The binder covers a mostly helical surface on the target, a hemerythrin-like domain-containing protein from Asticcacaulis. Small patches of leucine and alanine lie among glutamates, arginines and glutamines, so the surface offers grease and charge side by side. Structures and binding effects alike are computed here; nobody has measured them.

Target sequence: MNDLRLEAGLCDLNGRHDLYGFIHKGLRKAQAEMLVRLGNEDMITASGRQTLADLRRLLALAALHIQHEETFVHPHMEDAALLERQHDHHRDTFQRLENLIRGIEGAPSALVPAHARRLYLAFGHYVAQDLLHMYEEETVAQPHLWAAMTDAQIGAIEGAIMSSISPQNMAAFMDLIVPALSPAERATLPVAKI

The binder is a nanobody, a single antibody domain that reaches its target through three loops, CDR1 to CDR3. Residues are numbered sequentially along each chain.

Starting binder: QVQLQESGGGLVQAGGSLRLSCAASGTSIYGYPVGWYRQAPGKEREFVATIIGDVLTDYADSVKGRFTISRDNAKNTVYLQMNSLKPEDTAVYYCAVNIGSYKGTKYWGQGTQVTVSS

In silico complex, binder last:
């Protein structure tokens, strides 16, 4: 990616609807914290096992998020092929990460540290790839949406996504997103009044 | 591309249990929403349960607490455990998965009959 477009302000919001920003802040924060936890904890302990459960929840939310993009956002793009190939790679990675979690759970206690290191390295690799993927969405895909659509149309897409989410899953997404937002951003949320 | 095959239906007495399976072939369905739906004679097909990943589940109100959706990734299979069955649960049960590059393509299984006698 050539960052000269970014430094020239070509990706600035300029009052436009930010379809990706809040959820991607949530994912960035959760992934960074999970990477720290996977490195800091012994997976044989109760706290370590809770980290594995939390990782499963994070991966499921990530999988649901990319499904929302493919169902509700990508149909409005002229070419989503790169993003969807990146999503397919993510799905393969989610399966491999789940297999690594199961490897920890099934390992003899003496082998848990080796299995935990495999998960730690694999998750770090996924985080690097997802950071680049989210950068592509916010710096290339989103400006293309702005050029093709009004903010009312983009808001309708966001509304359709929100309406597709059960109350339980919405609570899980808001638990991810709200702590990742700045105070000014948090004040703009419709659910901030709850 | 993907093919879904349900199994595990049959006749059961009220209060009994059944486990349905949805085996996928052609491609991995991990990371896509997978759901169970049912259709009683003369009625519209209705939502029963969904799962994405191993842990994000959702249920129709009529089955909450009685039905549990789960998956076995090694077998590319999703399950529906149905407990405390009622005659009202009698229907053909279908599994479905949303797959596709954009707009999401839903693939359906052929269905499996569940009959709950009173």
């Amino acid at each position: 990616m050539n960052d000269l477009r970014l430094e020239a302000g070509l990706c600035d919001l300029n009052g436009r609807h930010d379809l990706y920003g809040f959820i991607h802040k949530g994912l960035r924060k959760a992934q960074a914290e999970m990477l720290v936890r996977l490195g800091n904890e012994d997976m044989i302990t109760a706290s370590g096992r809770q980290t594995l459960a939390d990782l499963r929840r994070l991966l499921a939310l990530a999988a649901l998020h990319i499904q929302h993009e493919e169902t509700f956002v990508h149909p409005h793009m002229e070419d989503a092929a790169l993003l969807e190939r990146q999503h397919d790679h993510h799905r393969d990675t989610f399966q491999r990460l789940e297999n690594l979690i199961r490897g920890i759970e099934g390992a003899p206690s003496a082998l848990v540290p080796a299995h935990a290191r495999r998960l730690y390295l694999a998750f770090g690799h996924y985080v690097a790839q997802d950071l680049l993927h989210m950068y592509e969405e916010e710096t290339v895909a989103q400006p293309h949406l702005w050029a093709a659509m009004t903010d009312a149309q983009i808001g309708a897409i966001e509304g359709a996504i929100m309406s597709s989410i059960s109350p339980q899953n919405m609570a899980a997404f808001m638990d991810l997103i709200v702590p990742a937002l700045s105070p000014a951003e948090r004040a703009t949320l419709p659910v901030a009044k709850i | 591309q993907v093919q879904l095959q349900e199994s595990g239906g049959g006749l059961v007495q009220a209060g009994g249990s059944l486990r349905l399976s949805c085996a996928a072939s052609g491609t991995s369905i991990y990371g896509y929403p997978v759901g169970w739906y049912r259709q009683a004679p003369g009625k519209e097909r209705e939502f029963v349960a969904t799962i994405i990943g191993d842990v994000l589940t959702d249920y129709a109100d009529s089955v909450k607490g009685r039905f549990t959706i789960s998956r076995d990734n090694a077998k590319n299979t999703v399950y529906l455990q149905m407990n405390s069955l009622k005659p009202e649960d009698t229907a053909v049960y279908y599994c479905a998965v949303n797959i596709g590059s954009y707009k999401g393509t839903k693939y359906w299984g052929q269905g499996t009959q569940v009959t709950v006698s009173s």

On the target, the covered surface includes Ala60, Leu61 and Leu64 on the greasy side, and Glu70, Glu84, Arg91 and Glu98 on the charged side. The starting binder is the first template, and its modelled pose is too uncertain to assign contacts.

The first mutant carries D54T in CDR2 and Y102R in CDR3. The outcome of D54T with Y102R is no real change in predicted binding to the target, so the template stays. One swap removes a negative charge and the other trades an aromatic ring for a positive charge. Neither the old pose nor the new one is reliable enough to show what either residue touches.

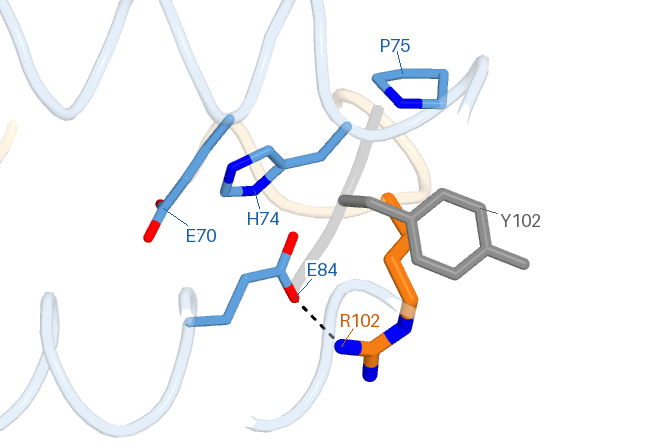
Close-up of Y102R, with the old side chain in gray, the new one in orange, and target residues Glu70, His74, Pro75 and Glu84 in blue. Only one of the repeated predictions is pictured each time, with dashes for its possible hydrogen bonds; the text counts only contacts that most of the models share.

The next mutant combines Y32N and P33I in CDR1 with N98S in CDR3. The complex between the target and this triple variant is predicted to bind less tightly than the template, which is kept. Asparagine lacks tyrosine's aromatic ring, and that may be part of the cost. The pose remains unclear, and the three swaps cannot be separated.

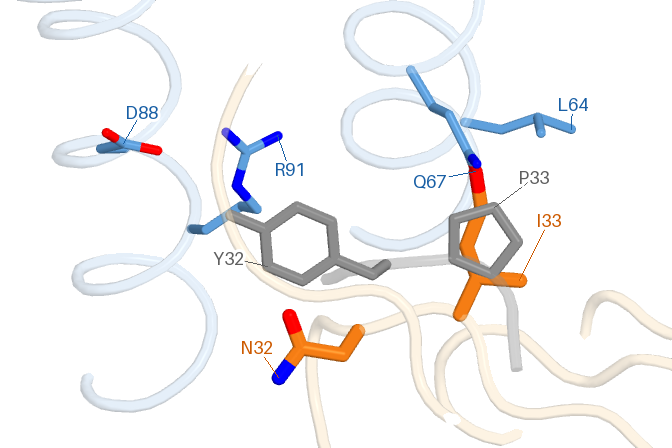
Close-up of Y32N and P33I, with target residues Leu64, Gln67, Asp88 and Arg91.

P33H in CDR1 is tried alone. It seems, by prediction, that the P33H variant binds the target less strongly than the template, which again stays. With no dependable contacts before or after, the loop itself offers the likeliest reason: proline is unusually rigid, and histidine gives that stiffness up.

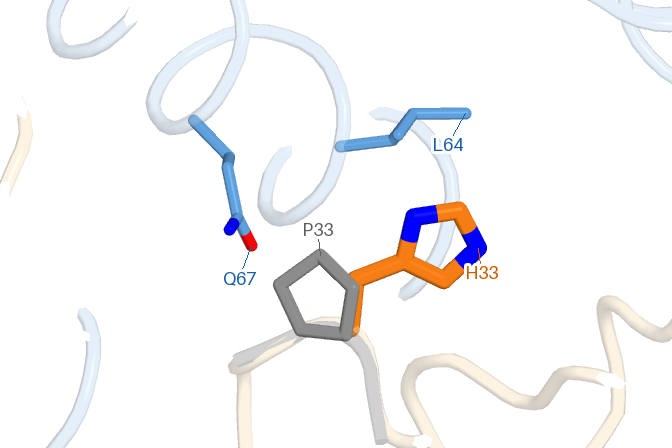
Close-up of P33H, with target residues Leu64 and Gln67.

Three positive charges arrive together in I52R in CDR2 and G100K and Y102K in CDR3. Within the binding region of the binder, this trio is predicted to disfavor binding to the target, and the template is unchanged. One plausible cost is the loss of greasy Ile52 to a charged side chain. The model places neither version firmly enough to test that, or to divide the blame.

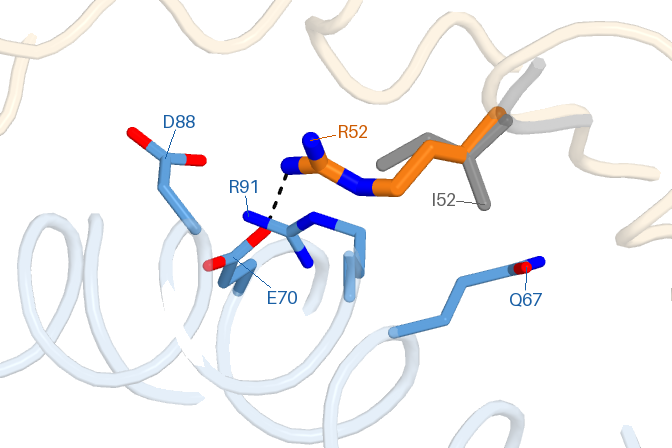
Close-up of I52R, with the old binder laid onto the new pose and target residues Gln67, Glu70, Asp88 and Arg91.

K103W, late in CDR3, is a single swap. With K103W in place, predicted binding falls, and the template keeps its lysine. Tryptophan is bulky and uncharged, so the mutant may miss lysine's positive charge near a surface rich in acids. No trustworthy contact confirms it.

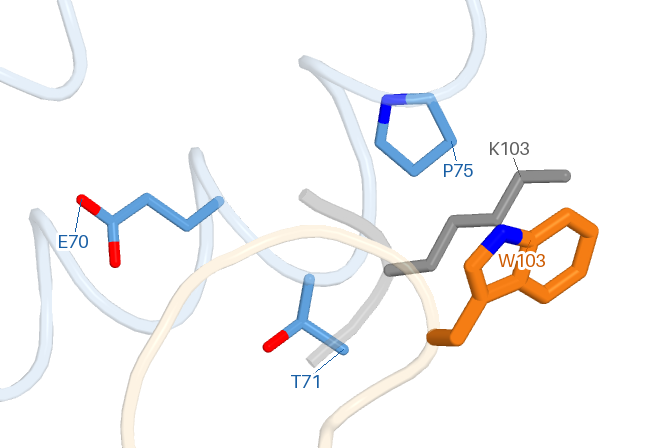
Close-up of K103W, with target residues Glu70, Thr71 and Pro75.

Y102R now returns, this time paired with G100N, also in CDR3. The outcome of G100N with Y102R is a gain in predicted binding to the target, and both swaps enter the template. The pose is now clear enough to read, yet neither Asn100 nor Arg102 holds a steady contact with the target. The contacts therefore don't explain the gain, and the pair has to share it.

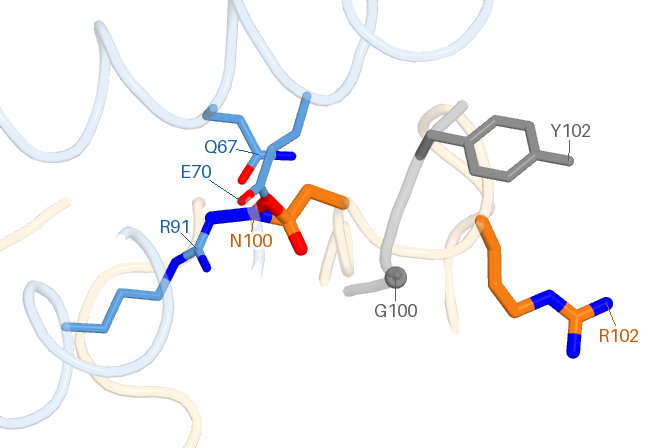
Close-up of Y102R and G100N, with the old binder laid onto the new pose and target residues Gln67, Glu70 and Arg91.

N98D, at the start of CDR3, changes one residue. The complex between the target and the N98D variant is predicted to bind more tightly than the template, so Asp98 is carried forward. Before and after, the backbone at position 98 hydrogen-bonds to the target's Gln67. Elsewhere, the binder's Ser28 loses a hydrogen bond to the target's Gln95. The swap adds a negative charge, but nothing in the contacts shows why that helps.

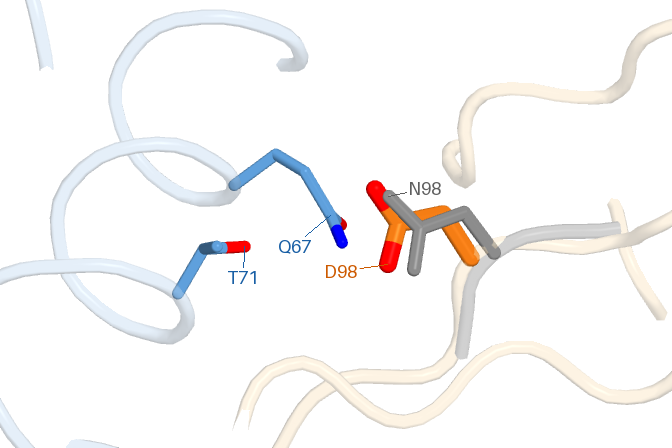
Close-up of N98D, with target residues Gln67 and Thr71.

The next mutant joins L56I in CDR2 with D98G and K103D in CDR3. It seems, by prediction, that this variant binds the target far less strongly than the template, which stays. In the template, Leu56 rests against the target's Ala60, Leu61, Leu64 and Asn169, Asp98 has its backbone bond to Gln67, and Lys103 has no lasting contact. The mutant's pose is too uncertain to say which of these survive. Glycine's extra flexibility may unsettle CDR3, but the three swaps can't be told apart.

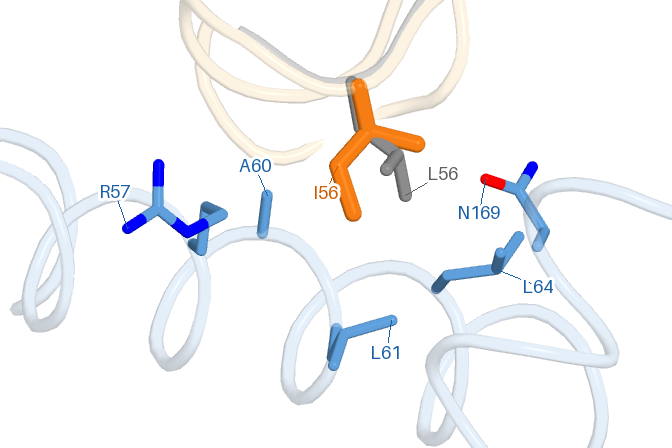
Close-up of L56I, with target residues Arg57, Ala60, Leu61, Leu64 and Asn169.

Y32S in CDR1 and D98H in CDR3 come next. Within the binding region of the binder, the two together are predicted to disfavor binding to the target strongly, and the template holds. Tyr32 lies against the target's Arg91, while the backbone of Asp98 bonds to Gln67; neither contact can be traced with confidence in the mutant. Serine is too small to replace tyrosine's broad ring, which probably contributes, though D98H may also do harm.

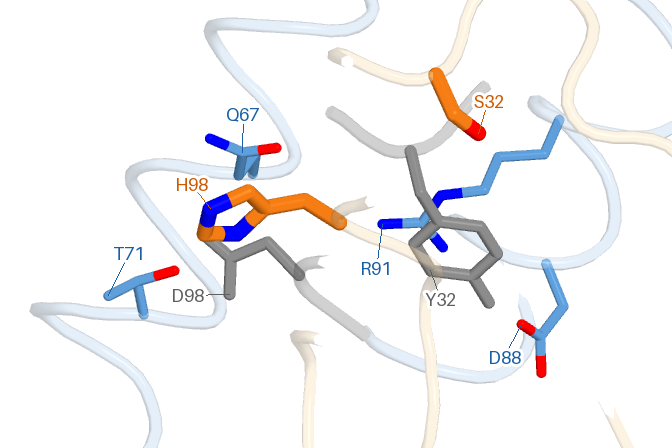
Close-up of D98H and Y32S, with target residues Gln67, Thr71, Asp88 and Arg91.

Y30G tests one CDR1 residue on its own. With Y30G in place, predicted binding falls a long way, so Tyr30 remains in the template. There its side chain packs against the target's Phe94 and Gln95. Glycine has no side chain to fill that space, the likely reason for the large loss, and the mutant settles into no reliable pose.

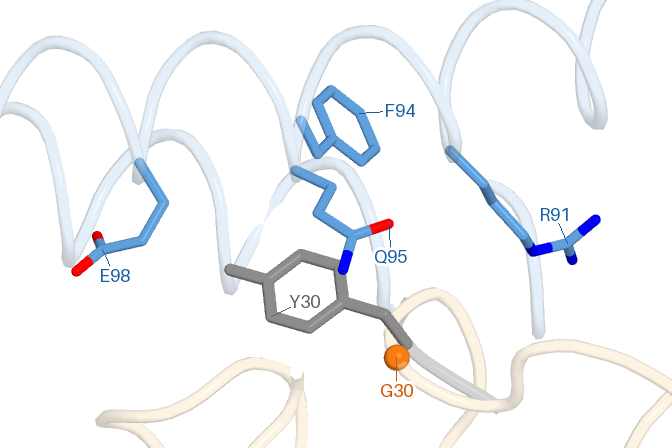
Close-up of Y30G, with the variant laid onto the earlier design's pose and target residues Arg91, Phe94, Gln95 and Glu98.

L56H in CDR2 is paired with S101R in CDR3. The outcome of L56H with S101R is a loss of predicted binding to the target, and neither swap is kept. Ser101 had only grazed the target's Glu70; Arg101 forms salt bridges with Glu70, Glu84 and Asp88, though it also sits near the like-charged Arg91. His56 keeps contact with Ala60 and gains a hydrogen bond to Asn169, but gives up Leu61 and Leu64. Around them, Ile52, Thr57 and Asp58 gain contacts, while Val55 loses its packing on Arg57. Trading greasy contact for polar contact at position 56 may outweigh the new salt bridges.

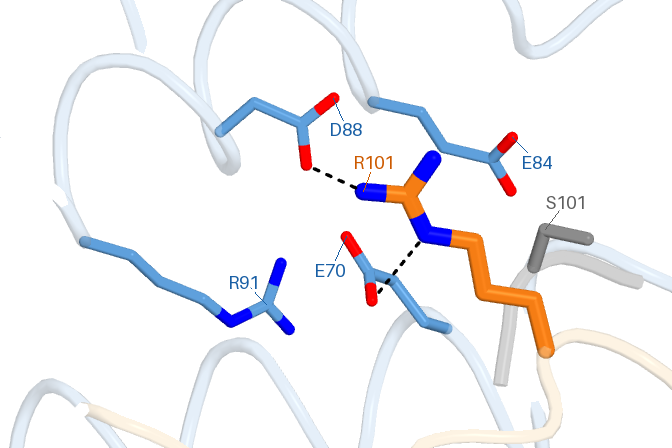
Close-up of S101R, with target residues Glu70, Glu84, Asp88 and Arg91.

Three neighbors in CDR1 change at once: G31K, Y32F and P33D. The complex between the target and this variant is predicted to bind far less tightly than the template, which is retained. In the template, Gly31 makes only slight contact with the target's Ala63 and Arg91, Tyr32 packs on Arg91, and Pro33 packs on Gln67. A lysine at position 31 would bring positive charge toward Arg91, a likely source of repulsion. The mutant's pose is unreliable, and the shares of the three swaps stay unknown.

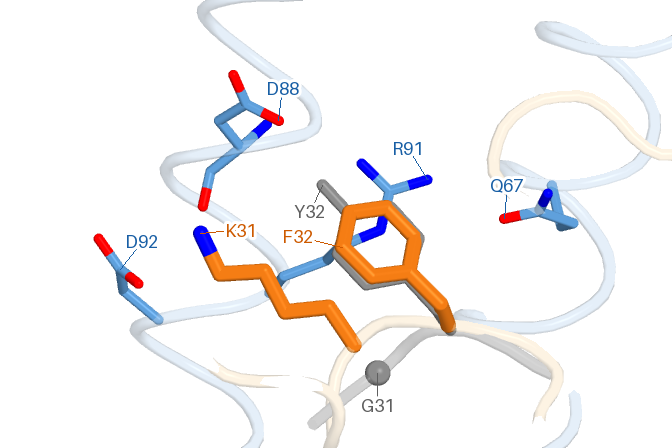
Close-up of G31K and Y32F, with the variant laid onto the earlier design's pose and target residues Gln67, Asp88, Arg91 and Asp92.

Y30R returns to position 30 alone. It seems, by prediction, that the Y30R variant binds the target far less strongly than the template, so tyrosine stays. Arginine is long enough to reach the surface, but it lacks the aromatic ring that Tyr30 sets against Phe94 and Gln95. That missing ring is the simplest explanation, though the mutant's own contacts can't be read.

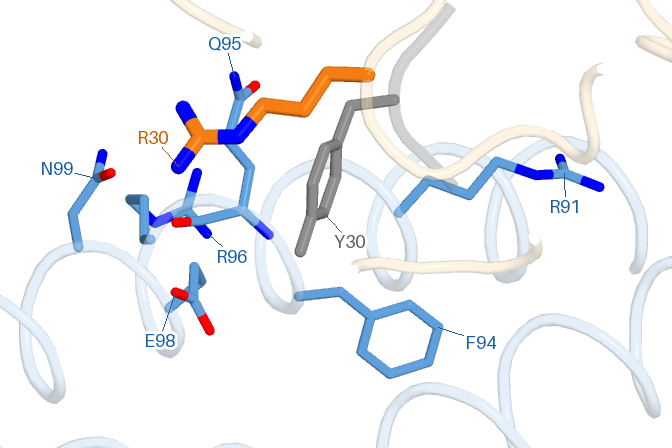
Close-up of Y30R, with the variant laid onto the earlier design's pose and target residues Arg91, Phe94, Gln95, Arg96, Glu98 and Asn99.

Y30F in CDR1, D54S in CDR2 and N100G in CDR3 form the next mutant. Within the binding region of the binder, the three together have a neutral predicted influence on binding to the target, and the template does not change. Phe30 still packs on Phe94 and Gln95, and also meets Glu98. Asp54 had a salt bridge with the target's Arg102 but sat close to the like-charged Glu98; Ser54 hydrogen-bonds to Glu98 instead. Gly100 gains a backbone hydrogen bond to Thr71, Ser28 gains one to Gln95, and Leu56 loses Leu64. Keeping an aromatic ring at position 30 probably helps the mutant hold level.

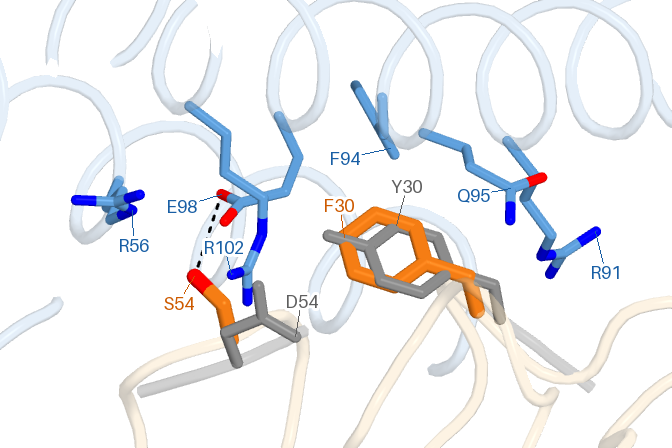
Close-up of Y30F and D54S, with target residues Arg56, Arg91, Phe94, Gln95, Glu98 and Arg102.

I29T and G31A in CDR1 are combined with D54T in CDR2. With these three in place, predicted binding rises by a large margin, and all three join the template. Residue 29 has no steady contact before or after. Ala31 now packs on the target's Arg91 and Phe94, where Gly31 barely reached. Thr54 touches Arg56 and Glu98 only lightly, giving up the salt bridge with Arg102 along with the negative charge near Glu98. Ser28 gains a hydrogen bond to Gln95 and Tyr30 one to Glu98, while Ile52 shifts its packing from Ala63 to Ala60. Relief of the repulsion at Glu98 may contribute, but the trio shares the gain.

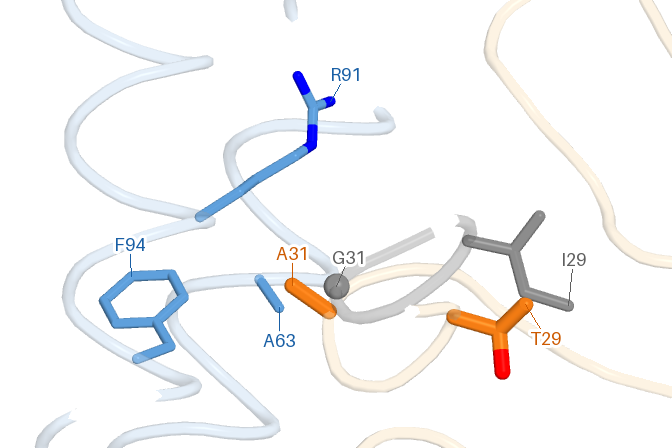
Close-up of G31A and I29T, with target residues Ala63, Arg91 and Phe94.

This last template is the best design overall, predicted to bind far better than the starting binder. It carries I29T, G31A, D54T, N98D, G100N and Y102R, and its modelled interface is confident.

Final binder: QVQLQESGGGLVQAGGSLRLSCAASGTSTYAYPVGWYRQAPGKEREFVATIIGTVLTDYADSVKGRFTISRDNAKNTVYLQMNSLKPEDTAVYYCAVDINSRKGTKYWGQGTQVTVSS

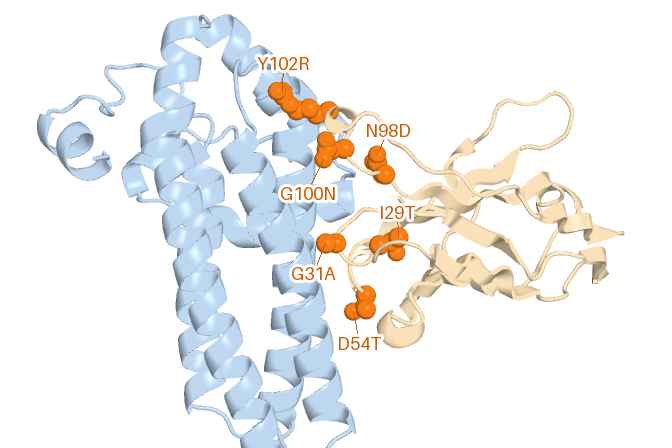
The whole final complex, with the target in pale blue, the binder in pale orange, and the side chains that differ from the start as orange spheres.

What the predictions favor on this target is a greasy and aromatic core with well-placed polar contacts around it. Position 30 has the clearest lesson: it wants an aromatic ring against Phe94 and Gln95, since glycine and arginine each fail alone, while phenylalanine holds level in company. Tyr32 belongs over Arg91, although its replacements were only tried alongside other swaps. Pro33, against Gln67, is best left alone; histidine costs binding by itself. Position 31 suits a small alanine near Arg91 and Phe94, and lysine there looks risky.

In CDR2, Ile52 and Leu56 supply greasy contact with Ala60, joined by Leu64 for the first and Leu61 for the second. Replacements at both positions accompany losses, but never in isolation. Position 54 doesn't need its aspartate: threonine and serine are both tolerated, and threonine is part of the largest late gain.

In CDR3, aspartate is favored at position 98, where the backbone meets Gln67. Arg102 ends in a salt bridge with Glu84, and Asn100 packs on Glu70, but their benefit was seen only as a pair. Lys103 is worth keeping over tryptophan, even without a steady contact. Above all, avoid putting positive charge near Arg91, and don't count salt bridges as a gain if they come at the expense of the greasy core: the mutant with Arg101 made three and was still predicted to bind less well.